The target is heat shock protein 15 from an Oceanospirillaceae bacterium, or possibly one domain of it. Its binding site combines charged loops, strand residues and a partly hydrophobic helix.

Target sequence: MGNKLGKTSDDKVRLDKWLWAARFFRTRALAKQAIEGGKVHYQGAKGKCSRVVELDAQMTIRQGFEEKTIVVEGLSASRRGAPEAALMYTETAASEKARTDLVAGRKAMGQTSISEGRPTKKQRRDQTRFEQNQL

Starting nanobody (VHH): QVQLQESGGGLVQAGGSLRLSCVASGRTDDLYSMVWFRQAPGKERKFVAAIGRYIILYAESVKGRFTISRDNAKNTVHLQMNSLKPEDTAVYYCHSRLRGTTDEYWGKGTQVTVSS

Co-folded model of the target and the binder:
């Protein structure tokens, strides 16, 4: 049926475009760079720029030192203002808690000498690798 | 497709109240967001308030005075506008998006005029 042109492709939004539209990255090029650099996971796997974003899909997005896991609520091929972008996704409760615990853990490592002690070699290697992966 | 229709606009004195409604019709089962914008004469369209599946947002200029709410059974979103000021004078538009598509829909607008 010729009158149904675009039905299968009009509503598809690639991962790089979705991340830009949702305002996780200022430009589509930055979104592509983040995906290719392993900063974005889609449903648990390393993201690909060509992946078509699905409703209710779970993504993990690293922006600098912060990592968020979100659930897709809506699709957009256009970048709108910040309030409209915020409607496109919801951060998971587990993600919010993990960010809070990570910040608390870093403060504890830098501030306490009681229960933390000196980091072991393994803890230092894990911390260094973690920081390199975030960058 | 989806059609949006605003109602409840009118002329009111400063300090008064109005309640706007946006009724959605057509393919409405997957609407996930409803947003109110307003446009004063000669100015750009500006965000007022939004209601999504899990979040409500307000522009700072209306916070504490306006309340957005949704009646899913009637596919209607309301904007309760209290303590109105002349600067609230504008055409108020509702806007919505479907889940599962990139389509967005606009109402035709309803005029709100707040006199001194």

Numbering runs sequentially along each chain, without an antibody scheme. The site includes the target's Asp11, Leu55, Asp56, Glu73 to Ala77, Arg80 and Thr90, with Pro83, Glu84 and Leu87 on the helix. Edits are always to the binder, and each variant is compared with the baseline, the best design so far. All structures, gains, losses and ties here are computed estimates, not measurements.

## Variant 1

Q: What does changing tyrosine 54 to arginine do?

A: It scores level with the baseline and is not kept. In CDR2, Arg54 turns packing against target Glu73 into a salt bridge and still touches Thr90. Binder Arg53 gains packing on Glu73 but loses its bridge to target Asp56, so the changes may cancel.

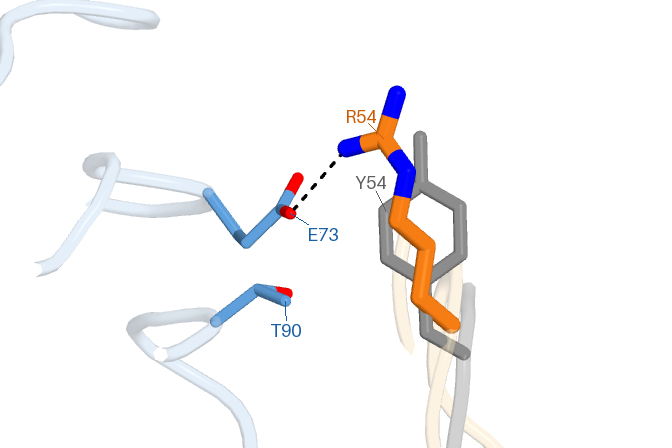
Tyrosine 54 (gray) to arginine (orange), with target Glu73 and Thr90 in blue. These views use one predicted model apiece and draw its polar contacts as dashes; the text follows the consensus of the predictions, so the two can differ.

## Variant 2

Q: How do arginine 99 to threonine and threonine 101 to isoleucine fare in CDR3?

A: They score far below the baseline. Arg99 lay against target Leu55, paired with Asp56 and hydrogen-bonded to Glu73's backbone, while Thr101 touched target Asp11. Threonine cannot supply that salt bridge, but no reliable complex emerges to show new contacts.

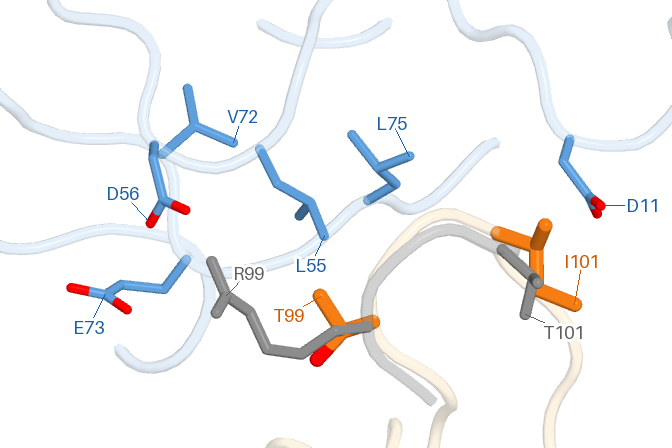
Arginine 99 to threonine and threonine 101 to isoleucine, overlaid on the baseline pose near target Asp11, Asp56 and Glu73.

## Variant 3

Q: What about tyrosine 32 to leucine in CDR1?

A: It scores above the baseline and replaces it. Leu32 keeps contact with target Glu73 and trades Gly74 and Leu87 for Met88. Binder Arg97 also reaches Met88, and Arg99 gains a salt bridge to Glu73, though Arg53 loses its bridge to target Asp56. The smaller side chain may let neighbouring loops settle differently.

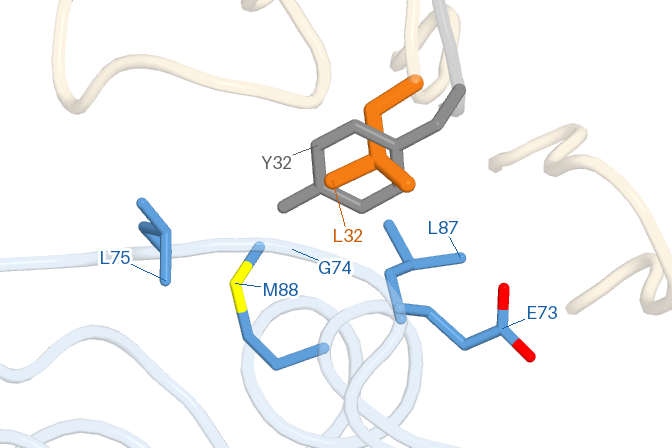
Tyrosine 32 to leucine, with target Glu73, Gly74, Leu87 and Met88.

## Variant 4

Q: What follows from arginine 99 to leucine with glutamate 104 to glutamine?

A: The variant is predicted to bind far more weakly, and its placement is uncertain. Both edits remove paired charges: Arg99 bridged to target Asp56 and Glu73, and Glu104 to target Arg80. Either loss could contribute.

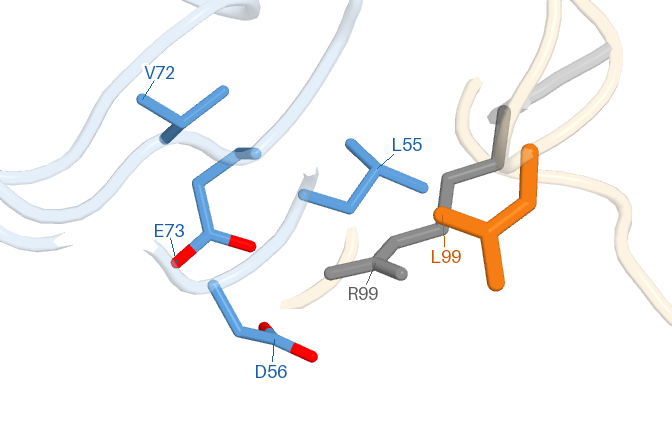
Arginine 99 to leucine, with target Leu55, Asp56 and Glu73.

## Variant 5

Q: How do leucine 32 to lysine, valine 35 to glutamate, arginine 53 to asparagine and arginine 99 to tyrosine combine?

A: They score far below the baseline, with no dependable pose. Both arginines had paired with target Glu73, and Glu35 would put a charge near hydrophobic target Leu87. No single edit can be blamed.

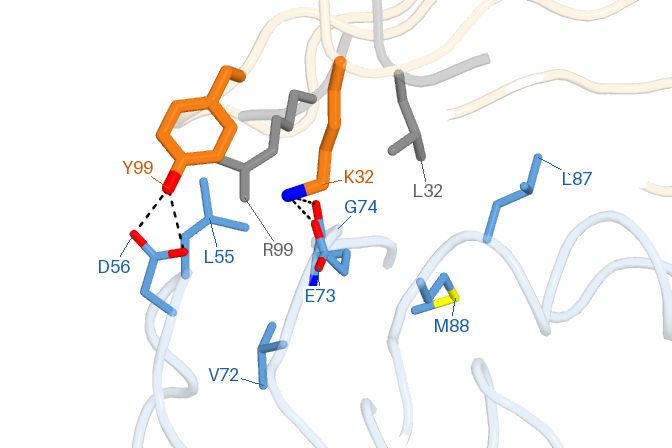
Arginine 99 to tyrosine and leucine 32 to lysine, with target Asp56, Glu73 and Met88.

## Variant 6

Q: What about leucine 32 to lysine, tyrosine 54 to leucine, arginine 97 to tyrosine and threonine 102 to arginine?

A: Much weaker binding is predicted. Leu32 and Tyr54 had rested against target Glu73, while Arg97 and Thr102 engaged target Leu75. Disturbing both patches may be costly, but the new arrangement is unresolved.

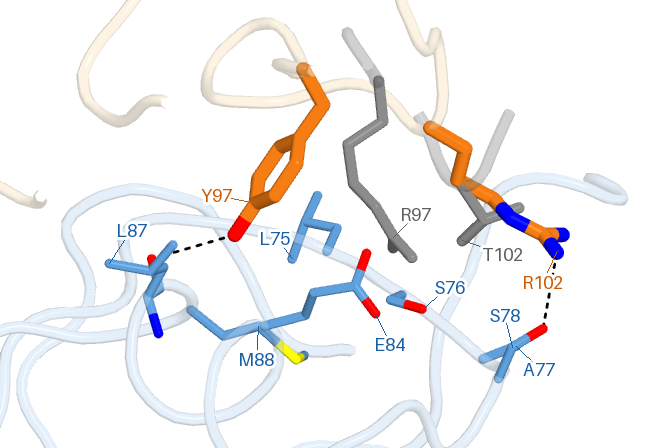
Threonine 102 to arginine and arginine 97 to tyrosine, with target Leu75, Ser76 and Met88.

## Variant 7

Q: What do leucine 31 to isoleucine and leucine 57 to isoleucine do?

A: The variant is predicted to bind more tightly and becomes the baseline. Position 31 in CDR1 has no lasting target contact either way, and position 57 in CDR2 still meets target Pro83. The contacts do not explain the gain.

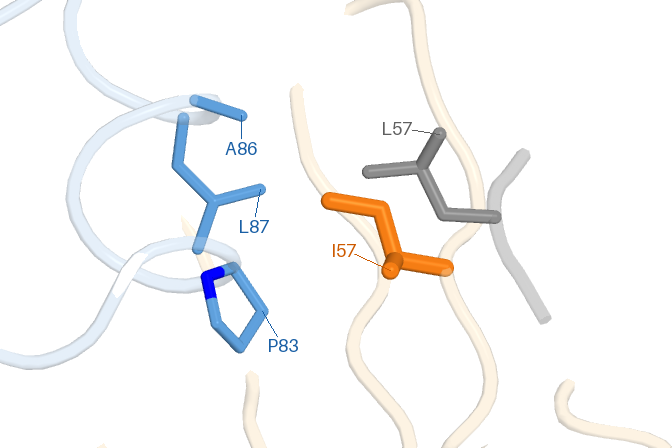
Leucine 57 to isoleucine, with target Pro83, Ala86 and Leu87.

## Variant 8

Q: How does arginine 97 to lysine fare?

A: It scores about the same, so arginine stays. The binder shifts, and this CDR3 position exchanges packing on target Met88 and proximity to positive Arg80 for a hydrogen bond to Leu75's backbone. Binder Thr101 gains a hydrogen bond to target Asp11, while Leu32 loses Met88. These trades may balance.

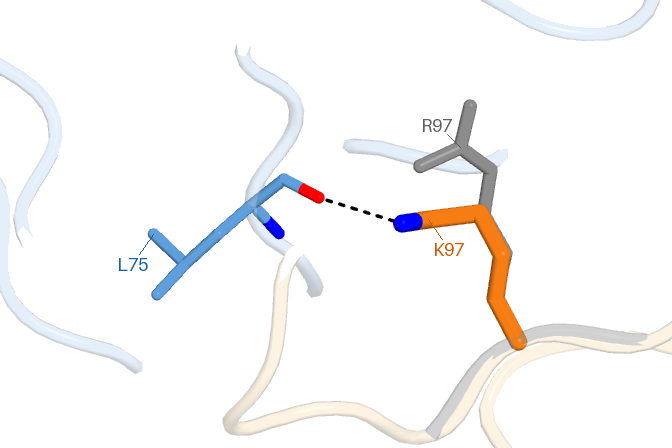
Arginine 97 to lysine near target Leu75, with the old binder overlaid on the new pose.

## Variant 9

Q: What does valine 35 to isoleucine do?

A: It roughly ties the baseline and is set aside. Valine only grazed target Leu87, whereas Ile35 packs against it. Binder Ile57 gains contact with Leu87 as Ser33 loses it, suggesting that packing is mostly redistributed.

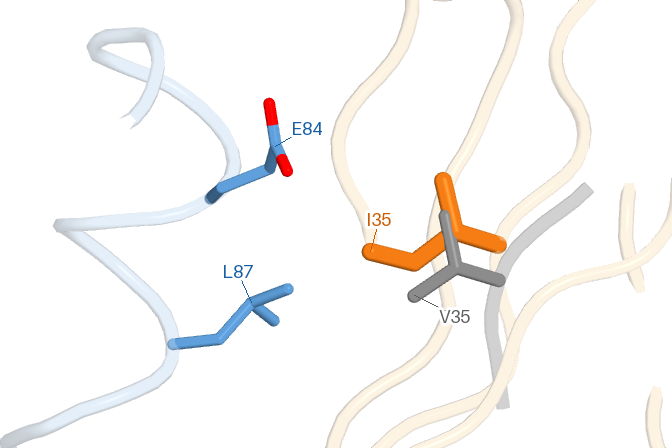
Valine 35 to isoleucine, with target Glu84 and Leu87.

## Variant 10

Q: And glycine 52 to alanine in CDR2?

A: Predicted binding is essentially unchanged, and the baseline stands. Either residue only brushes target Leu87, and binder Ser33 loses its packing there. There appears to be room for a methyl group.

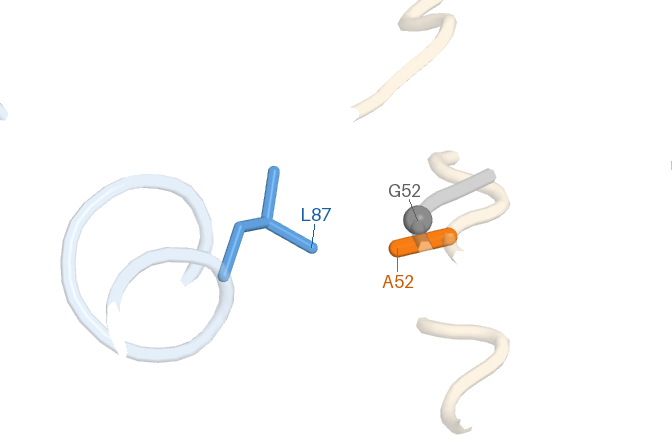
Glycine 52 to alanine, with target Leu87.

## Variant 11

Q: How do valine 35 to isoleucine, glycine 52 to alanine, leucine 98 to tyrosine and threonine 102 to serine combine?

A: They score above the baseline, and all are carried forward. Ile35 packs against target Leu87, Ala52 only skims it, and position 98 still lacks a stable contact. Position 102 leaves target Leu75, Ser76 and Ala77 and hydrogen-bonds through its backbone to Asp11.

In the shifted pose, binder Tyr54 reaches target Thr90, Ile57 reaches Leu87, and Arg97 bonds to Leu75's backbone, clear of Arg80. Binder Leu32 and Ser33 lose their packing on Met88 and Leu87, respectively. Reduced repulsion may help, but no edit can be credited separately, and those at 35 and 52 are neutral alone.

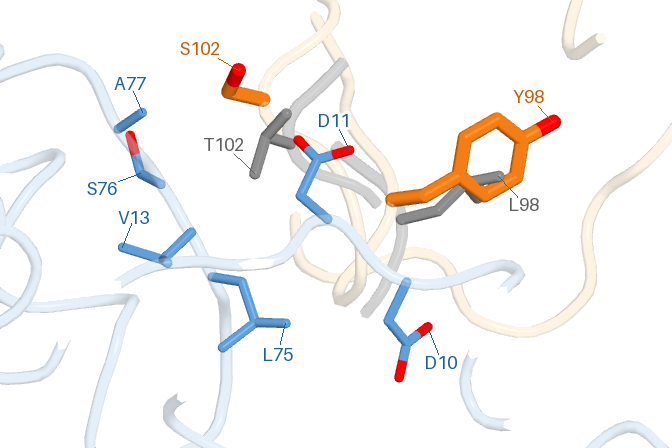
Threonine 102 to serine and leucine 98 to tyrosine, with target Asp11, Leu75, Ser76 and Ala77.

## Variant 12

Q: What follows from leucine 32 to histidine with serine 33 to arginine?

A: The pair scores far below the baseline. Position 32 loses its packing against target Glu73 and Gly74, while binder Arg33 and Ile55 now press on target Leu87. The lost packing, or a bulky charge beside leucine, could be responsible.

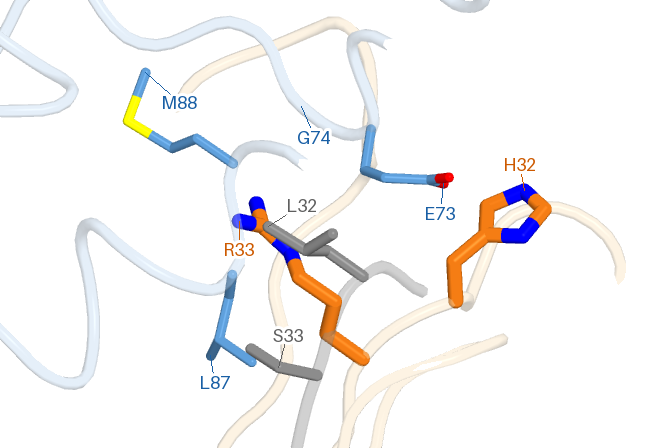
Leucine 32 to histidine and serine 33 to arginine, with target Glu73, Gly74 and Leu87.

## Variant 13

Q: How does arginine 99 to tryptophan fare?

A: It is predicted to bind far more weakly and cannot be placed reliably. Arg99 formed salt bridges with target Asp56 and Glu73, lay against Leu55, and bonded to the backbones of Glu73 and Leu75. A rigid, neutral ring probably cannot reproduce this network.

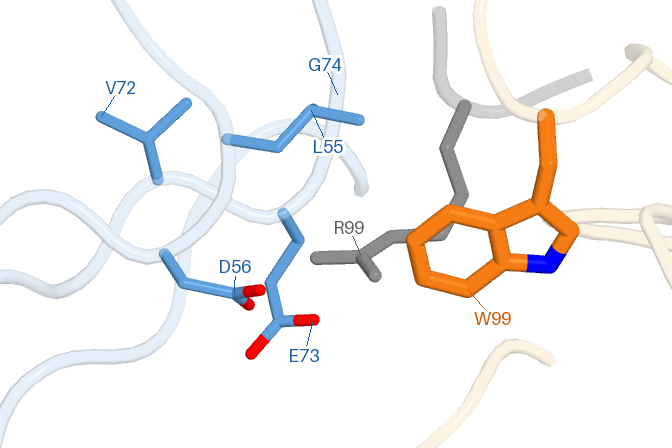
Arginine 99 to tryptophan, overlaid on the baseline pose near target Leu55, Asp56 and Glu73.

## Variant 14

Q: What does alanine 52 to leucine do?

A: It scores far below the baseline. Leu52 turns a glancing contact with target Leu87 into packing, but binder Tyr54 loses target Glu73 and Thr90. Since glycine and alanine both fit, the added bulk may displace the loop.

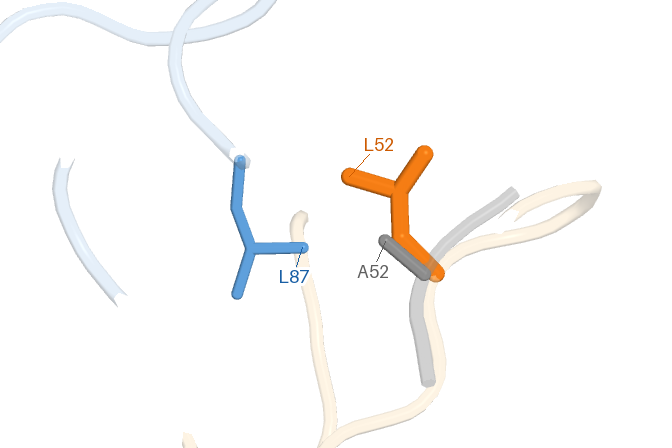
Alanine 52 to leucine, with target Leu87.

## Variant 15

Q: What about leucine 32 to alanine, alanine 52 to leucine, tyrosine 54 to arginine and isoleucine 55 to leucine?

A: Predicted binding falls sharply, with no trustworthy pose. Binder positions 32 and 54 had packed against target Glu73, while 52 and 55 grazed Leu87. Leu52 is costly alone and may suffice to explain the drop.

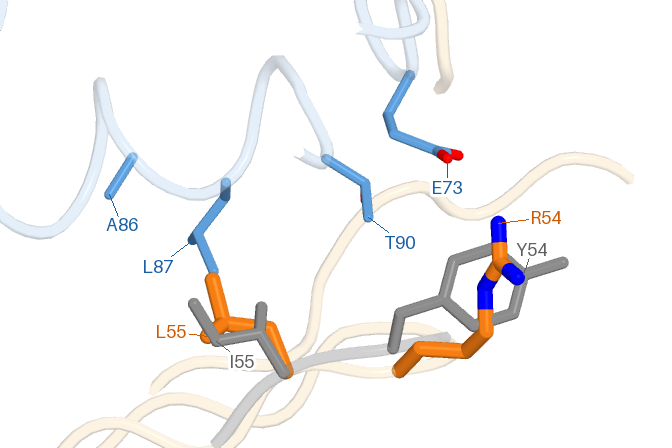
Tyrosine 54 to arginine and isoleucine 55 to leucine, overlaid on the baseline pose near target Glu73, Leu87 and Thr90.

## Variant 16

Q: How do leucine 32 to glycine, arginine 99 to glutamine, threonine 101 to leucine and serine 102 to leucine fare?

A: They score far below the baseline, and the complex is unresolved. The edits remove a side chain from target Gly74's surface, take away the charge facing Asp56 and Glu73, and put hydrophobic groups near Asp11. Each could contribute.

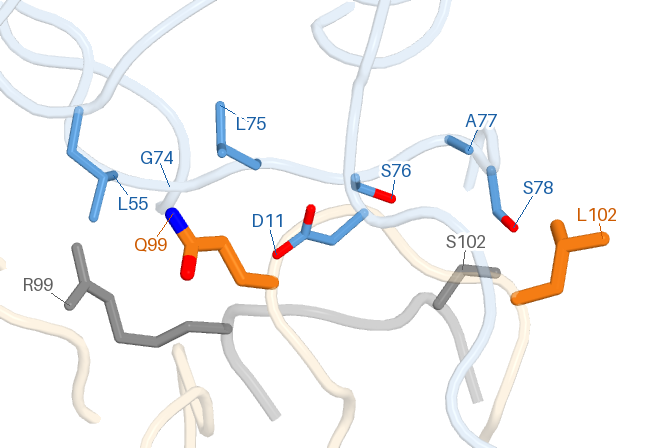
Arginine 99 to glutamine and serine 102 to leucine, with target Asp11, Leu55 and Leu75.

## Variant 17

Q: What follows from alanine 50 to leucine with arginine 97 to histidine?

A: The variant is predicted to bind much more weakly, in no clear orientation. Ala50 already met target Leu87, so leucine may crowd it. Histidine may also be too short for Arg97's hydrogen bond to the backbone of target Leu75.

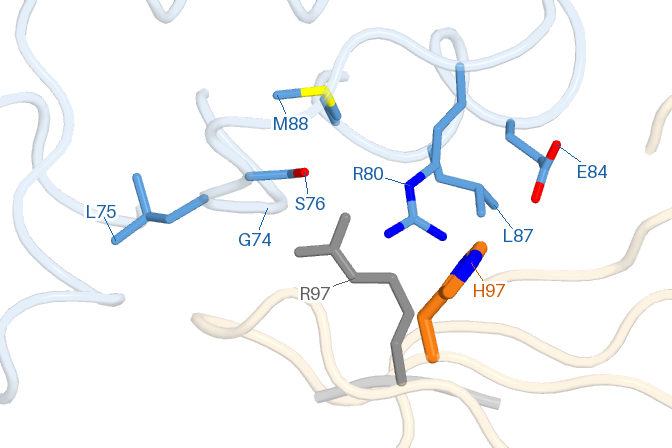
Arginine 97 to histidine, with target Leu75, Arg80 and Leu87.

## Variant 18

Q: What does arginine 99 to tyrosine do?

A: It scores far below the baseline, without a settled pose. Tyrosine can pack and donate a hydrogen bond, but it cannot form salt bridges with target Asp56 and Glu73, which again suggests that charge matters here.

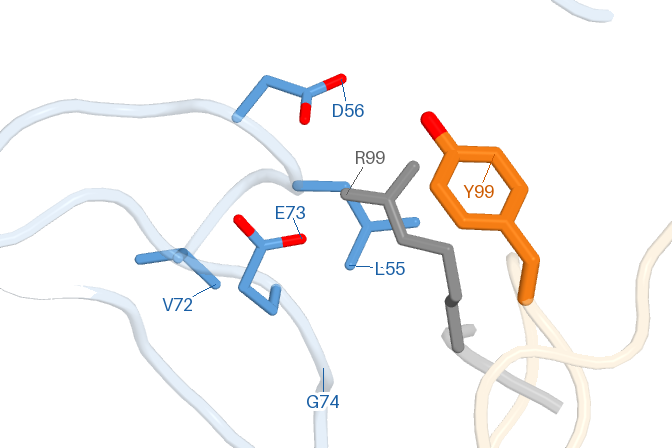
Arginine 99 to tyrosine, overlaid on the baseline pose near target Leu55, Asp56 and Glu73.

## What the target favors

The best design is variant 11, which scores far above the start and carries Ile31, Leu32, Ile35, Ala52, Ile57, Tyr98 and Ser102.

Final sequence: QVQLQESGGGLVQAGGSLRLSCVASGRTDDILSMIWFRQAPGKERKFVAAIARYIIIYAESVKGRFTISRDNAKNTVHLQMNSLKPEDTAVYYCHSRYRGTSDEYWGKGTQVTVSS

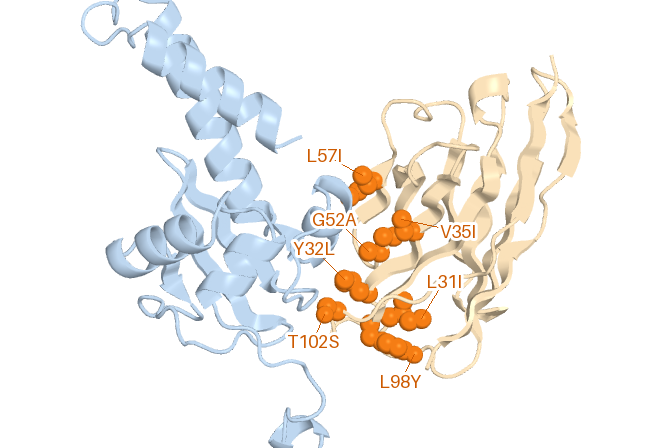
The final complex, with the target pale blue, the binder pale orange and side chains that differ from the start as orange spheres.

The predictions most clearly favor arginine at binder position 99, facing target Asp56 and Glu73. Around it, binder Arg53 pairs with Glu73, Arg97 bonds to Leu75's backbone, Glu104 pairs with Arg80 despite nearby target Glu84, and small residues at 100 to 102 meet Asp11.

For packing, they favor binder Leu32 over tyrosine beside target Glu73 and Gly74. Position 54, against Glu73 and Thr90, accepts tyrosine or arginine in the starting design. The target's helix is covered by hydrophobic binder residues: Ile35, Phe37, Phe47, Ala50 and Ile57.

The predictions argue against neutral replacements for Arg99 and bulk at position 52. Charges at 32, 33 or 35 and bulk at 50 also look risky, though that evidence comes only from combined edits.